# Fitting a minibinder to a Flavobacterium Imm26 protein

The target, an Imm26 family immunity protein from Flavobacterium, or possibly one domain of it: MHKIQLGSIIEIELADSQFAYGCKFDSIIVGIYKIISSNKLQISDIILNQISVYIAIDNSYLKKRPFKIIGKINLLNDEIYPPDLAWYAEWLPEDSLKRSTIRNKKGKTEYTNKEYYISLVKKGLVMNVFNRPEYLSLWLIDNLNNWPNYEIPLE

The starting binder, 70 residues long: DLVRVSQLVGSNKFMVAGFQEMIRDLRENGASEEKVQAAIQDLRDQKRAFRKKLRRKERTSPAVREYARQ

The two are predicted to dock like this:
């Protein structure tokens, strides 16, 4: 088991020589920049993009294909932290709303009020969890550019 | 469908771990037994909802059933 340094920039090879990019925000969370490129990018170009999606995946995968660590940025100098992220399961929406639980910016699970919880979900600030890297790659192709894309009403 | 099932399984694993940590923190910080028991019950309910949903998917999808064997 290996730690990945916070601020690590991760290149993710997708199908047909396309690339997505992420930043390691904490022990679990990787933020994915809103760009899919047909060419490999430099970090200075990657970080100009907004982060669209937050994912969780085991660190052991991040050192293997389709992932490659290409460098690091200094999160502490700019006081960059992950946002609060809602625990939201699209297939269990009533259960998710009932609990209104988040992973806060310190990496702790806590209850919050329903109004704040719903605001996070509407912004797409949810934790997207993957057990297998190939499913993440497929999901990013379909979802990175149009996230959030839920059809289940939260109001 | 396998992507969404993978997300469901992964979310449950991390949620269970997060709730267990939250329950420990509540006890260590002197939270009322009522609060602690409510969090424990929420974890139990979440596990039940997860198992019910997963079993339903396994019954209706050979691909999900094969995934669950691994």
């Amino acid at each position: 088991m290996h730690k990945i340094q916070l601020g690590s920039i991760i290149e993710i090879e997708l199908a047909d020589s396309q690339f997505a990019y992420g930043c390691k925000f904490d022990s679990i969370i990787v933020g994915i920049y809103k760009i899919i490129s047909s060419n490999k990018l430099q970090i200075s170009d990657i970080i100009l993009n907004q982060i669209s999606v937050y994912i969780a995946i085991d660190n052991s995968y991040l050192k293997k294909r389709p992932f490659k660590i290409i460098g690091k940025i200094n999160l502490l100098n700019d006081e960059i932290y992950p946002p609060d992220l809602a625990w939201y399961a699209e297939w269990l929406p009533e259960d998710s709303l009932k609990r209104s639980t988040i992973r806060n910016k310190k990496g702790k699970t806590e209850y919050t009020n329903k109004e704040y919880y719903i605001s996070l979900v509407k912004k797409g600030l949810v934790m997207n969890v993957f057990n297998r890297p190939e499913y993440l790659s497929l999901w990013l192709i379909d979802n990175l550019n149009n996230w959030p894309n839920y059809e289940i009403p939260l109001e | 469908d396998l992507v969404r099932v993978s997300q469901l399984v992964g979310s449950n694993k991390f949620m269970v771990a997060g709730f267990q940590e939250m329950i420990r923190d509540l006890r260590e910080n002197g939270a009322s037994e009522e609060k602690v028991q409510a969090a424990i019950q929420d974890l139990r309910d979440q596990k039940r909802a997860f198992r019910k949903k997963l079993r339903r998917k396994e019954r209706t999808s050979p691909a999900v059933r094969e995934y669950a064997r691994q």

The target's site combines exposed aromatics (Trp87, Trp91, Tyr111, Tyr135), charged residues (Glu90, Lys108) and a stretch from Val129 to Arg132. The binder lays helix 1 across it, with further contacts from helices 2 and 3. All structures and binding effects here are predictions, with no measurement behind them. Each mutant is built on, and compared with, the best design so far, called the template.

## Helix 1 and the target's aromatics

What happens with p.Val5Trp and p.Gly10Leu, where Val5 rests on target Trp91 and Gly10 grazes target Val129 and Asn131? The mutant is predicted to bind more weakly. Trp5 still meets Trp91, and Leu10 packs against target Val129, Phe130 and Asn131, but binder Tyr67 and Gln70 lose contacts with target Arg132. The added bulk may nudge the binder's far end away.

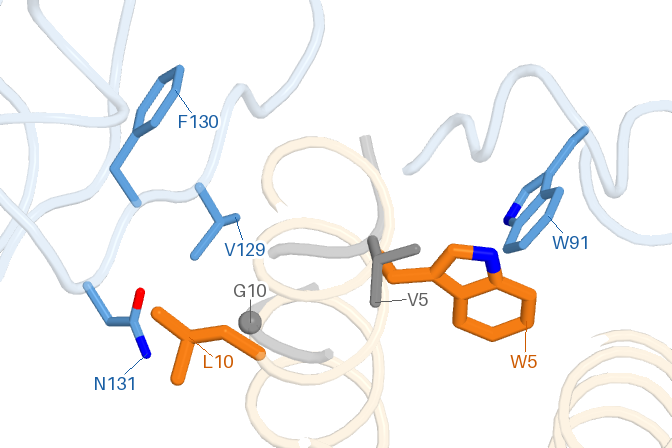
Mutations p.Val5Trp and p.Gly10Leu near target Trp91, Val129, Phe130 and Asn131, with old side chains gray, new ones orange and target residues blue. Dashes in these pictures mark polar contacts in a single prediction; the text goes by what most predictions agree on, which may be fewer bonds.

Binder Leu8 also lies against target Trp91, while Ala39 hardly reaches target Tyr111. How do p.Leu8Tyr and p.Ala39Met fare? They score far below the template. No reliable binding arrangement emerges, so crowding by either larger side chain is only a guess.

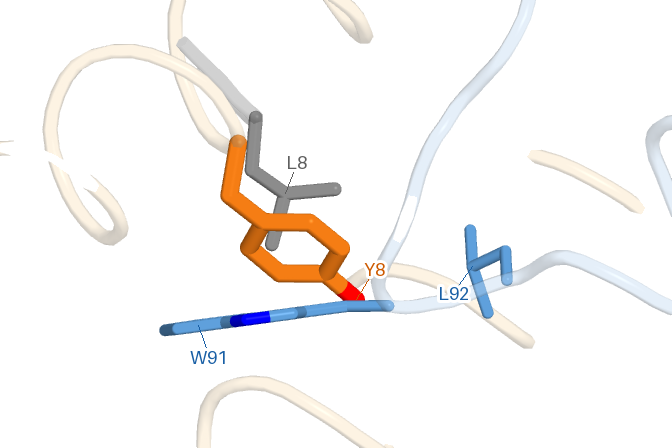
Mutation p.Leu8Tyr beside target Trp91 and Leu92.

At the binder's tip, Asp1 brushes target Trp91 and Leu2 leans on target Tyr135. What do p.Asp1Glu and p.Leu2Gly do? The predicted effect is negative. Glu1 finds no steady partner and Gly2 scarcely reaches Tyr135. Binder Ser11 gains packing on target Val129, while Phe19 leaves target Thr109. Glycine probably costs both hydrophobic cover and helix stability.

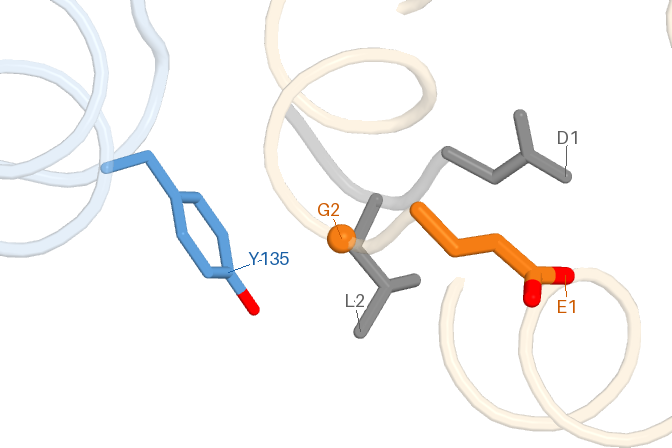
Mutations p.Asp1Glu and p.Leu2Gly, with target Tyr135.

Next come p.Val3Ala and p.Met22Phe. Val3 sits against target Tyr135 and Trp139, and Met22 spans target Thr109, Glu110 and Tyr111, so what follows from shrinking one and stiffening the other? This mutant comes out behind in the prediction, with its placement uncertain. Alanine may cover too little, or phenylalanine may fit the strand less well than flexible methionine.

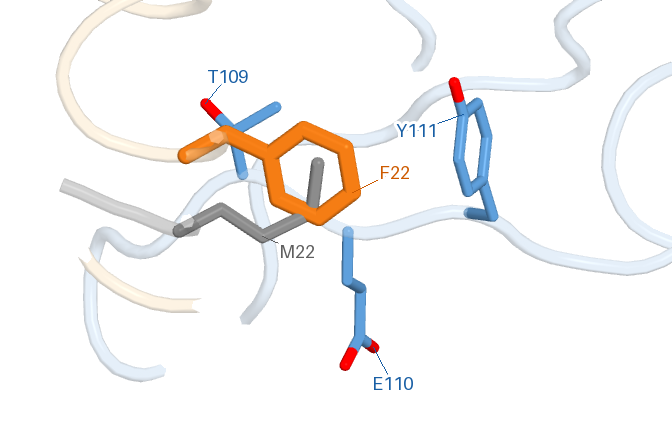
Mutation p.Met22Phe against target Thr109, Glu110 and Tyr111.

What about p.Ser11Pro with p.Ala39Leu, given that Ser11 only skims target Trp87 and Val129, and Ala39 target Tyr111? The pair is predicted to diminish binding greatly, and the model cannot dock it convincingly. Proline lacks the backbone NH that a helix needs and could distort helix 1, though Leu39 may contribute.

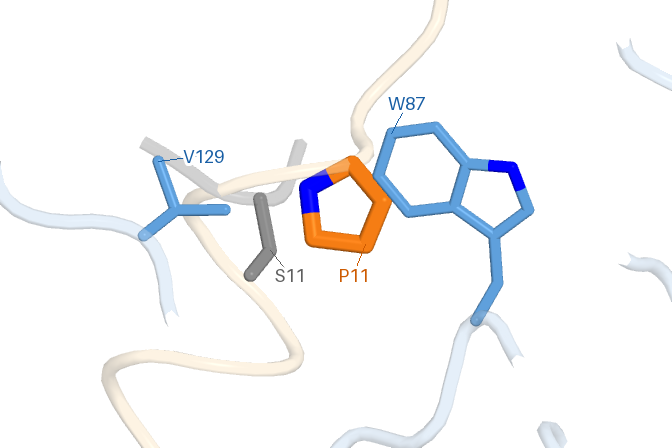
Mutation p.Ser11Pro near target Trp87 and Val129, with the mutant laid onto the template's pose.

Binder Arg4 forms a salt bridge with target Glu90 and lies along target Trp91. What results when p.Arg4Gly joins p.Leu2Gly, at the leucine touching target Tyr135? The mutant scores below the template. Gly4 holds no lasting contact and Gly2 again barely meets Tyr135, so lost packing and lost charge pairing are both plausible causes.

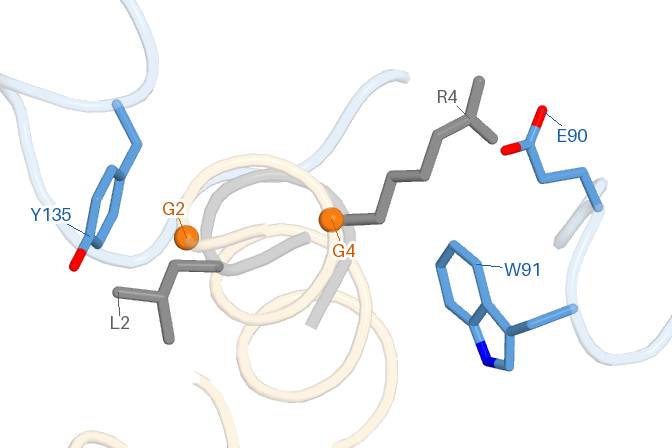
Mutations p.Leu2Gly and p.Arg4Gly, with target Glu90, Trp91 and Tyr135.

## Around target Tyr111

Binder Asp25 pairs with target Lys108, and Asp42 both hydrogen-bonds to and packs against target Tyr111. How do p.Asp25Glu and p.Asp42Glu, each one carbon longer, compare? They are predicted to weaken binding, and leave no trustworthy pose. Charge is unchanged, which suggests that reach or flexibility matters at one position or both.

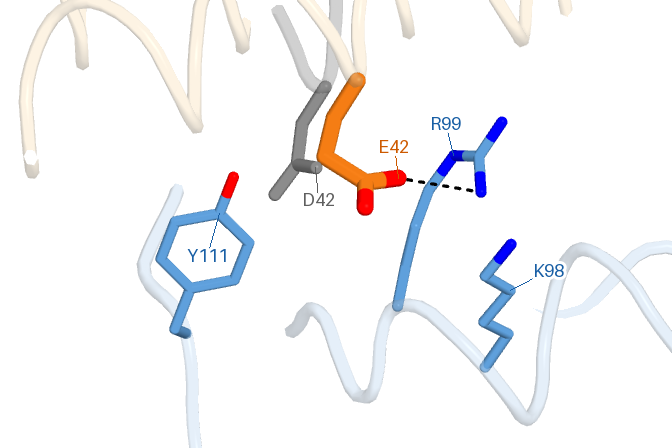
Mutation p.Asp42Glu near target Lys98, Arg99 and Tyr111.

Binder Phe14 nestles among target Ile28, Ala56, Trp87 and Val129. What does p.Phe14Gln do alongside p.Asp42Ser, at the Tyr111 contact? The mutant falls behind in the prediction. Gln14 keeps only Trp87 and Val129, and Ser42 keeps the hydrogen bond without the packing. Binder Phe19 and Gln46 also let go of target Thr101 and Arg99. A polar amide may be ill suited to the greasy patch around position 14.

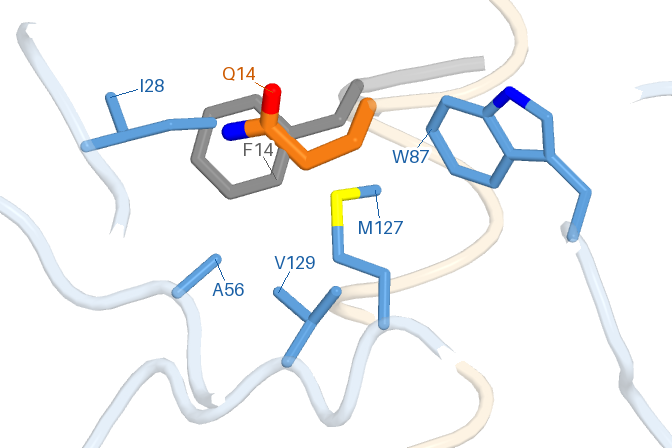
Mutation p.Phe14Gln among target Ile28, Ala56, Trp87, Met127 and Val129.

Where do p.Asp42Trp and p.Gln46Asp lead, replacing the binder's partners for target Tyr111 and Arg99 respectively? Predicted binding is weaker, and the complex is too uncertain to read. Aspartate could in principle pair with Arg99, but tryptophan may be too large to take over Asp42's role.

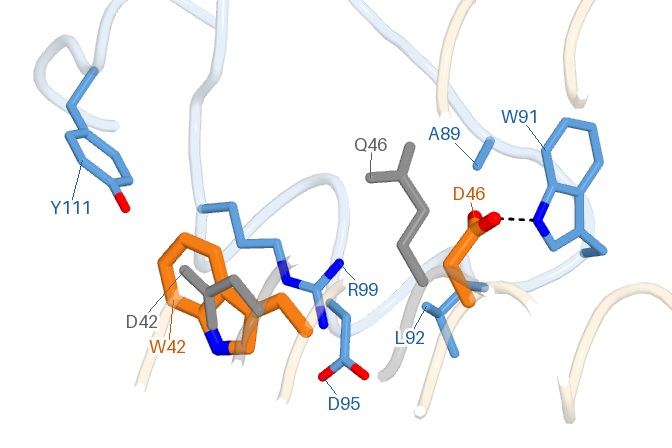
Mutations p.Asp42Trp and p.Gln46Asp, with target Ala89, Trp91, Leu92, Asp95, Arg99 and Tyr111.

On helix 3, Tyr67 hydrogen-bonds to target Asn131 and packs against target Arg132 and Tyr135. What comes of p.Tyr67Phe with p.Ala39Leu, at the alanine just touching target Tyr111? The effect on predicted binding is negative. Leu39 now packs on Tyr111 and Phe67 retains its packing, but the Asn131 bond disappears, as does binder Phe19's contact with target Thr101. The missing hydroxyl or the larger residue 39 could be responsible.

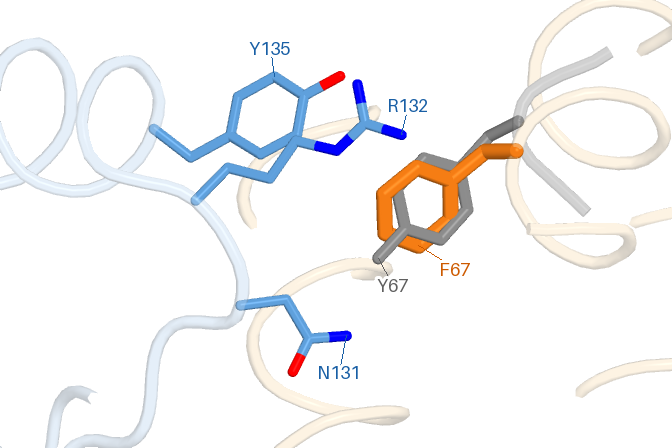
Mutation p.Tyr67Phe beside target Asn131, Arg132 and Tyr135.

## Along target Trp87, Val129 and Asn131

How do p.Arg4Lys and p.Met15Ile perform, where Arg4 engages target Glu90 and Trp91, and Met15 rests on target Trp87? The mutant scores about level with the template, which stays. Lys4 keeps the salt bridge and Ile15 the Trp87 contact, although packing is lost at Trp91 and between binder Gln46 and target Arg99. Preserving charge and hydrophobic character seems sufficient here.

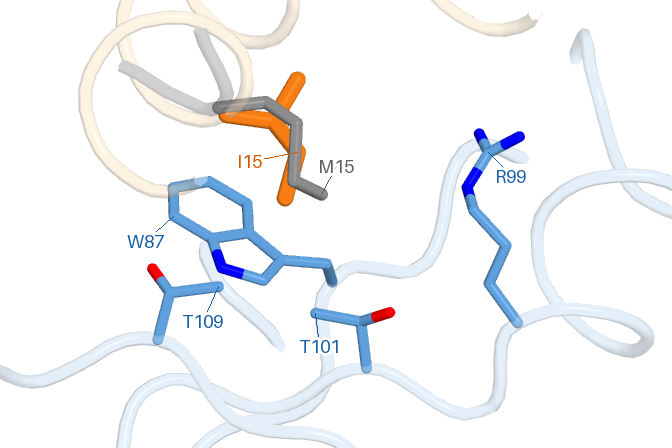
Mutation p.Met15Ile, with target Trp87, Arg99, Thr101 and Thr109.

Ser11 lies at the edge of target Trp87 and Val129, while Phe14 contacts both, plus target Ile28 and Ala56. What do p.Ser11Asn and p.Phe14Val bring? This mutant is predicted to bind more tightly and becomes the template. Asn11 packs on Val129 and hydrogen-bonds to the backbone of target Met127 and Val129. Val14 retains just Trp87 and Val129, and binder Tyr67 drops its bond to target Asn131. The amide's new bonds may outweigh these losses, or the smaller valine may let the helix settle.

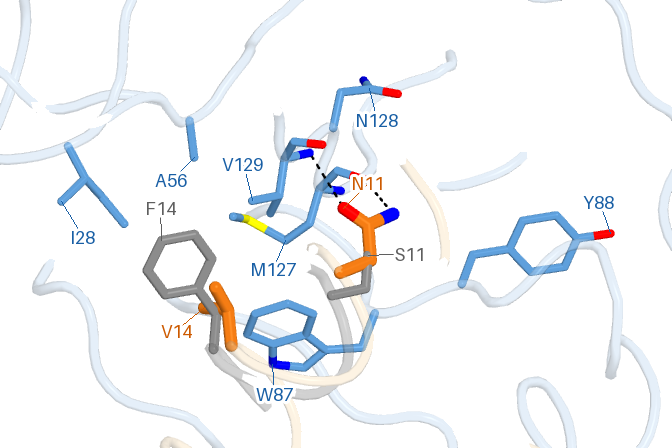
Mutations p.Ser11Asn and p.Phe14Val, with target Ile28, Ala56, Trp87, Tyr88, Met127, Asn128 and Val129.

In this template, Ser6 touches target Tyr135 and Ala49 touches target Leu92. What is the effect of p.Ser6Asp and p.Ala49Phe? They are predicted to boost binding greatly, and both are carried forward. Asp6 hydrogen-bonds to the backbone of target Asn131 and Arg132 and packs on Asn131 and Tyr135, while Phe49 lies on Leu92. A carboxylate suits exposed backbone NH groups and a ring can cover a leucine, so either may help.

The surroundings adjust too. Binder Arg4 gains a salt bridge to target Glu151, Gln7 meets target Trp91, and Val9 meets Asn131. Binder Val5 leaves Trp91, Lys53 leaves Leu92, and Asn11 loses its bond to target Val129.

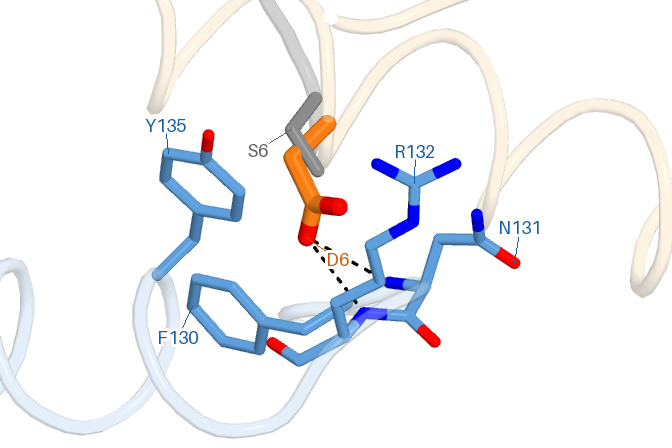
Mutation p.Ser6Asp beside target Phe130, Asn131, Arg132 and Tyr135.

With Val14 on target Trp87 and Val129, and Gln70 hydrogen-bonded to target Arg132, how do p.Val14Leu and p.Gln70Met turn out? They score below the updated template. Leu14 additionally reaches target Ile28, but Met70 merely packs on Arg132. Binder Asn11 loses its packing on Val129, and Arg4 its bridge to target Glu151. The extra hydrophobic contact apparently does not repay these losses.

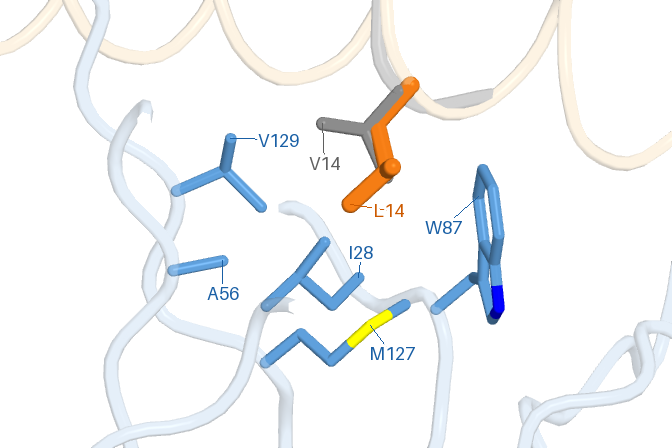
Mutation p.Val14Leu among target Ile28, Ala56, Trp87, Met127 and Val129.

What if p.Met15Phe, at the methionine on target Trp87, accompanies p.Ala39Leu, on the fringe of target Tyr111? The mutant comes out far behind in the prediction. Both positions keep similar contacts, yet the binder shifts, separating its Val3, Arg4 and Phe19 from target Leu138, Glu151 and Thr101 respectively. One or both larger side chains may act as a wedge.

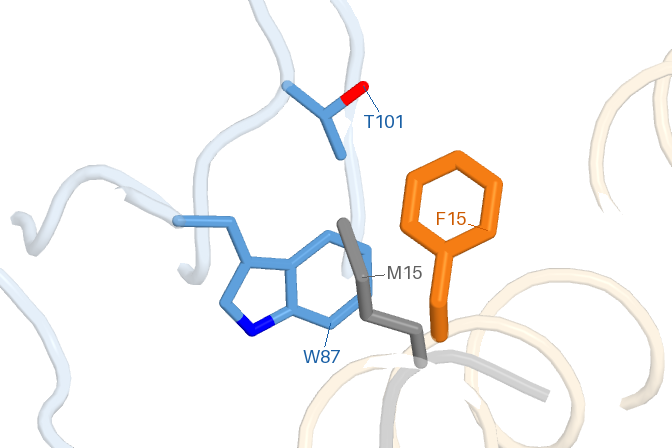
Mutation p.Met15Phe, with target Trp87 and Thr101.

## Beside target Phe130, Tyr135 and Trp139

Binder Gln7 packs on target Trp91 and Phe130. Tyr67, bonded to target Asn131 again, also has a backbone hydrogen bond with target Arg132 and packs on it and Tyr135. What do p.Gln7Met and p.Tyr67Arg change? Predicted binding is much weaker. Met7 trades Trp91 for target Asn128 and Trp139, and Arg67 only brushes Asn131 and Tyr135. Binder Asn11 regains its bond to target Val129, while Val9 leaves Asn131. Losing the ring and placing a positive charge near Arg132 probably hurts, though Met7 may share the cost.

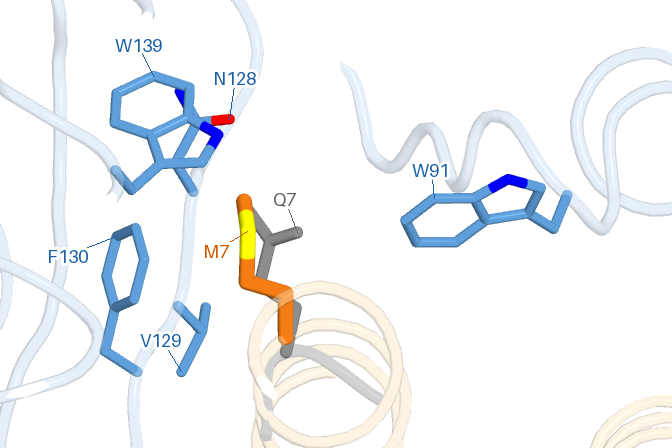
Mutation p.Gln7Met among target Trp91, Asn128, Val129, Phe130 and Trp139.

Val3 now touches target Tyr135, Leu138 and Trp139, and Glu21 pairs with target Lys108. How do p.Val3Trp and p.Glu21Thr fare? They score far below the template. Trp3 keeps the two aromatics but misses Leu138, and Thr21 has no stable partner. The links from binder Arg4 to target Glu151 and from Phe19 to target Thr101 also vanish. An oversized ring and a lost salt bridge are both likely suspects.

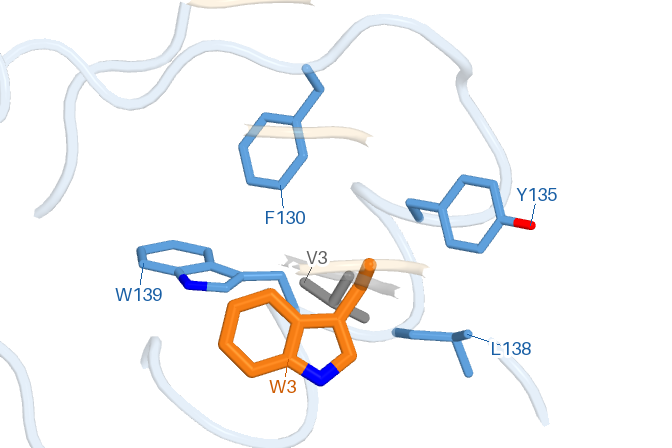
Mutation p.Val3Trp against target Phe130, Tyr135, Leu138 and Trp139.

## The whole interface

The best design carries p.Ser6Asp, p.Ser11Asn, p.Phe14Val and p.Ala49Phe: DLVRVDQLVGNNKVMVAGFQEMIRDLRENGASEEKVQAAIQDLRDQKRFFRKKLRRKERTSPAVREYARQ

It scores far above the starting binder, and its interface is modelled with confidence.

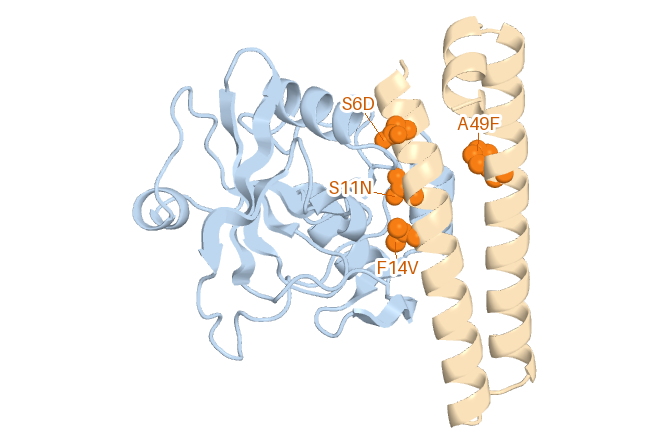
The final complex, with the target pale blue, the binder pale orange and side chains that differ from the start as orange spheres.

Because mutations come in pairs, individual preferences remain inferences. The predictions favor a helix 1 with modest hydrophobic side chains: binder Leu2 and Val3 on the target's Tyr135 patch, Leu8 on Trp91, Val14 and methionine or isoleucine at 15 on Trp87, and Met22 along the Thr109 to Tyr111 strand. Binder Phe49 covers target Leu92.

Among polar residues, they favor binder Asp6 against the backbone of target Asn131 and Arg132, with Lys13, Tyr67 and Gln70 also bonding to that stretch. Binder Asn11 suits target Val129, though the final model retains only its packing. Position 4 calls for a positive charge near target Glu90, positions 21 and 25 for acids near target Lys108, and position 42 for aspartate at target Tyr111.

The predictions argue against glycine at binder positions 2 and 4, proline at 11, larger aromatics at 3, 5, 8, 15 or 22, enlarging Ala39, and giving up the hydrogen bonds of Tyr67 and Gln70. Added bulk appears useful only where the rest of the interface can stay seated.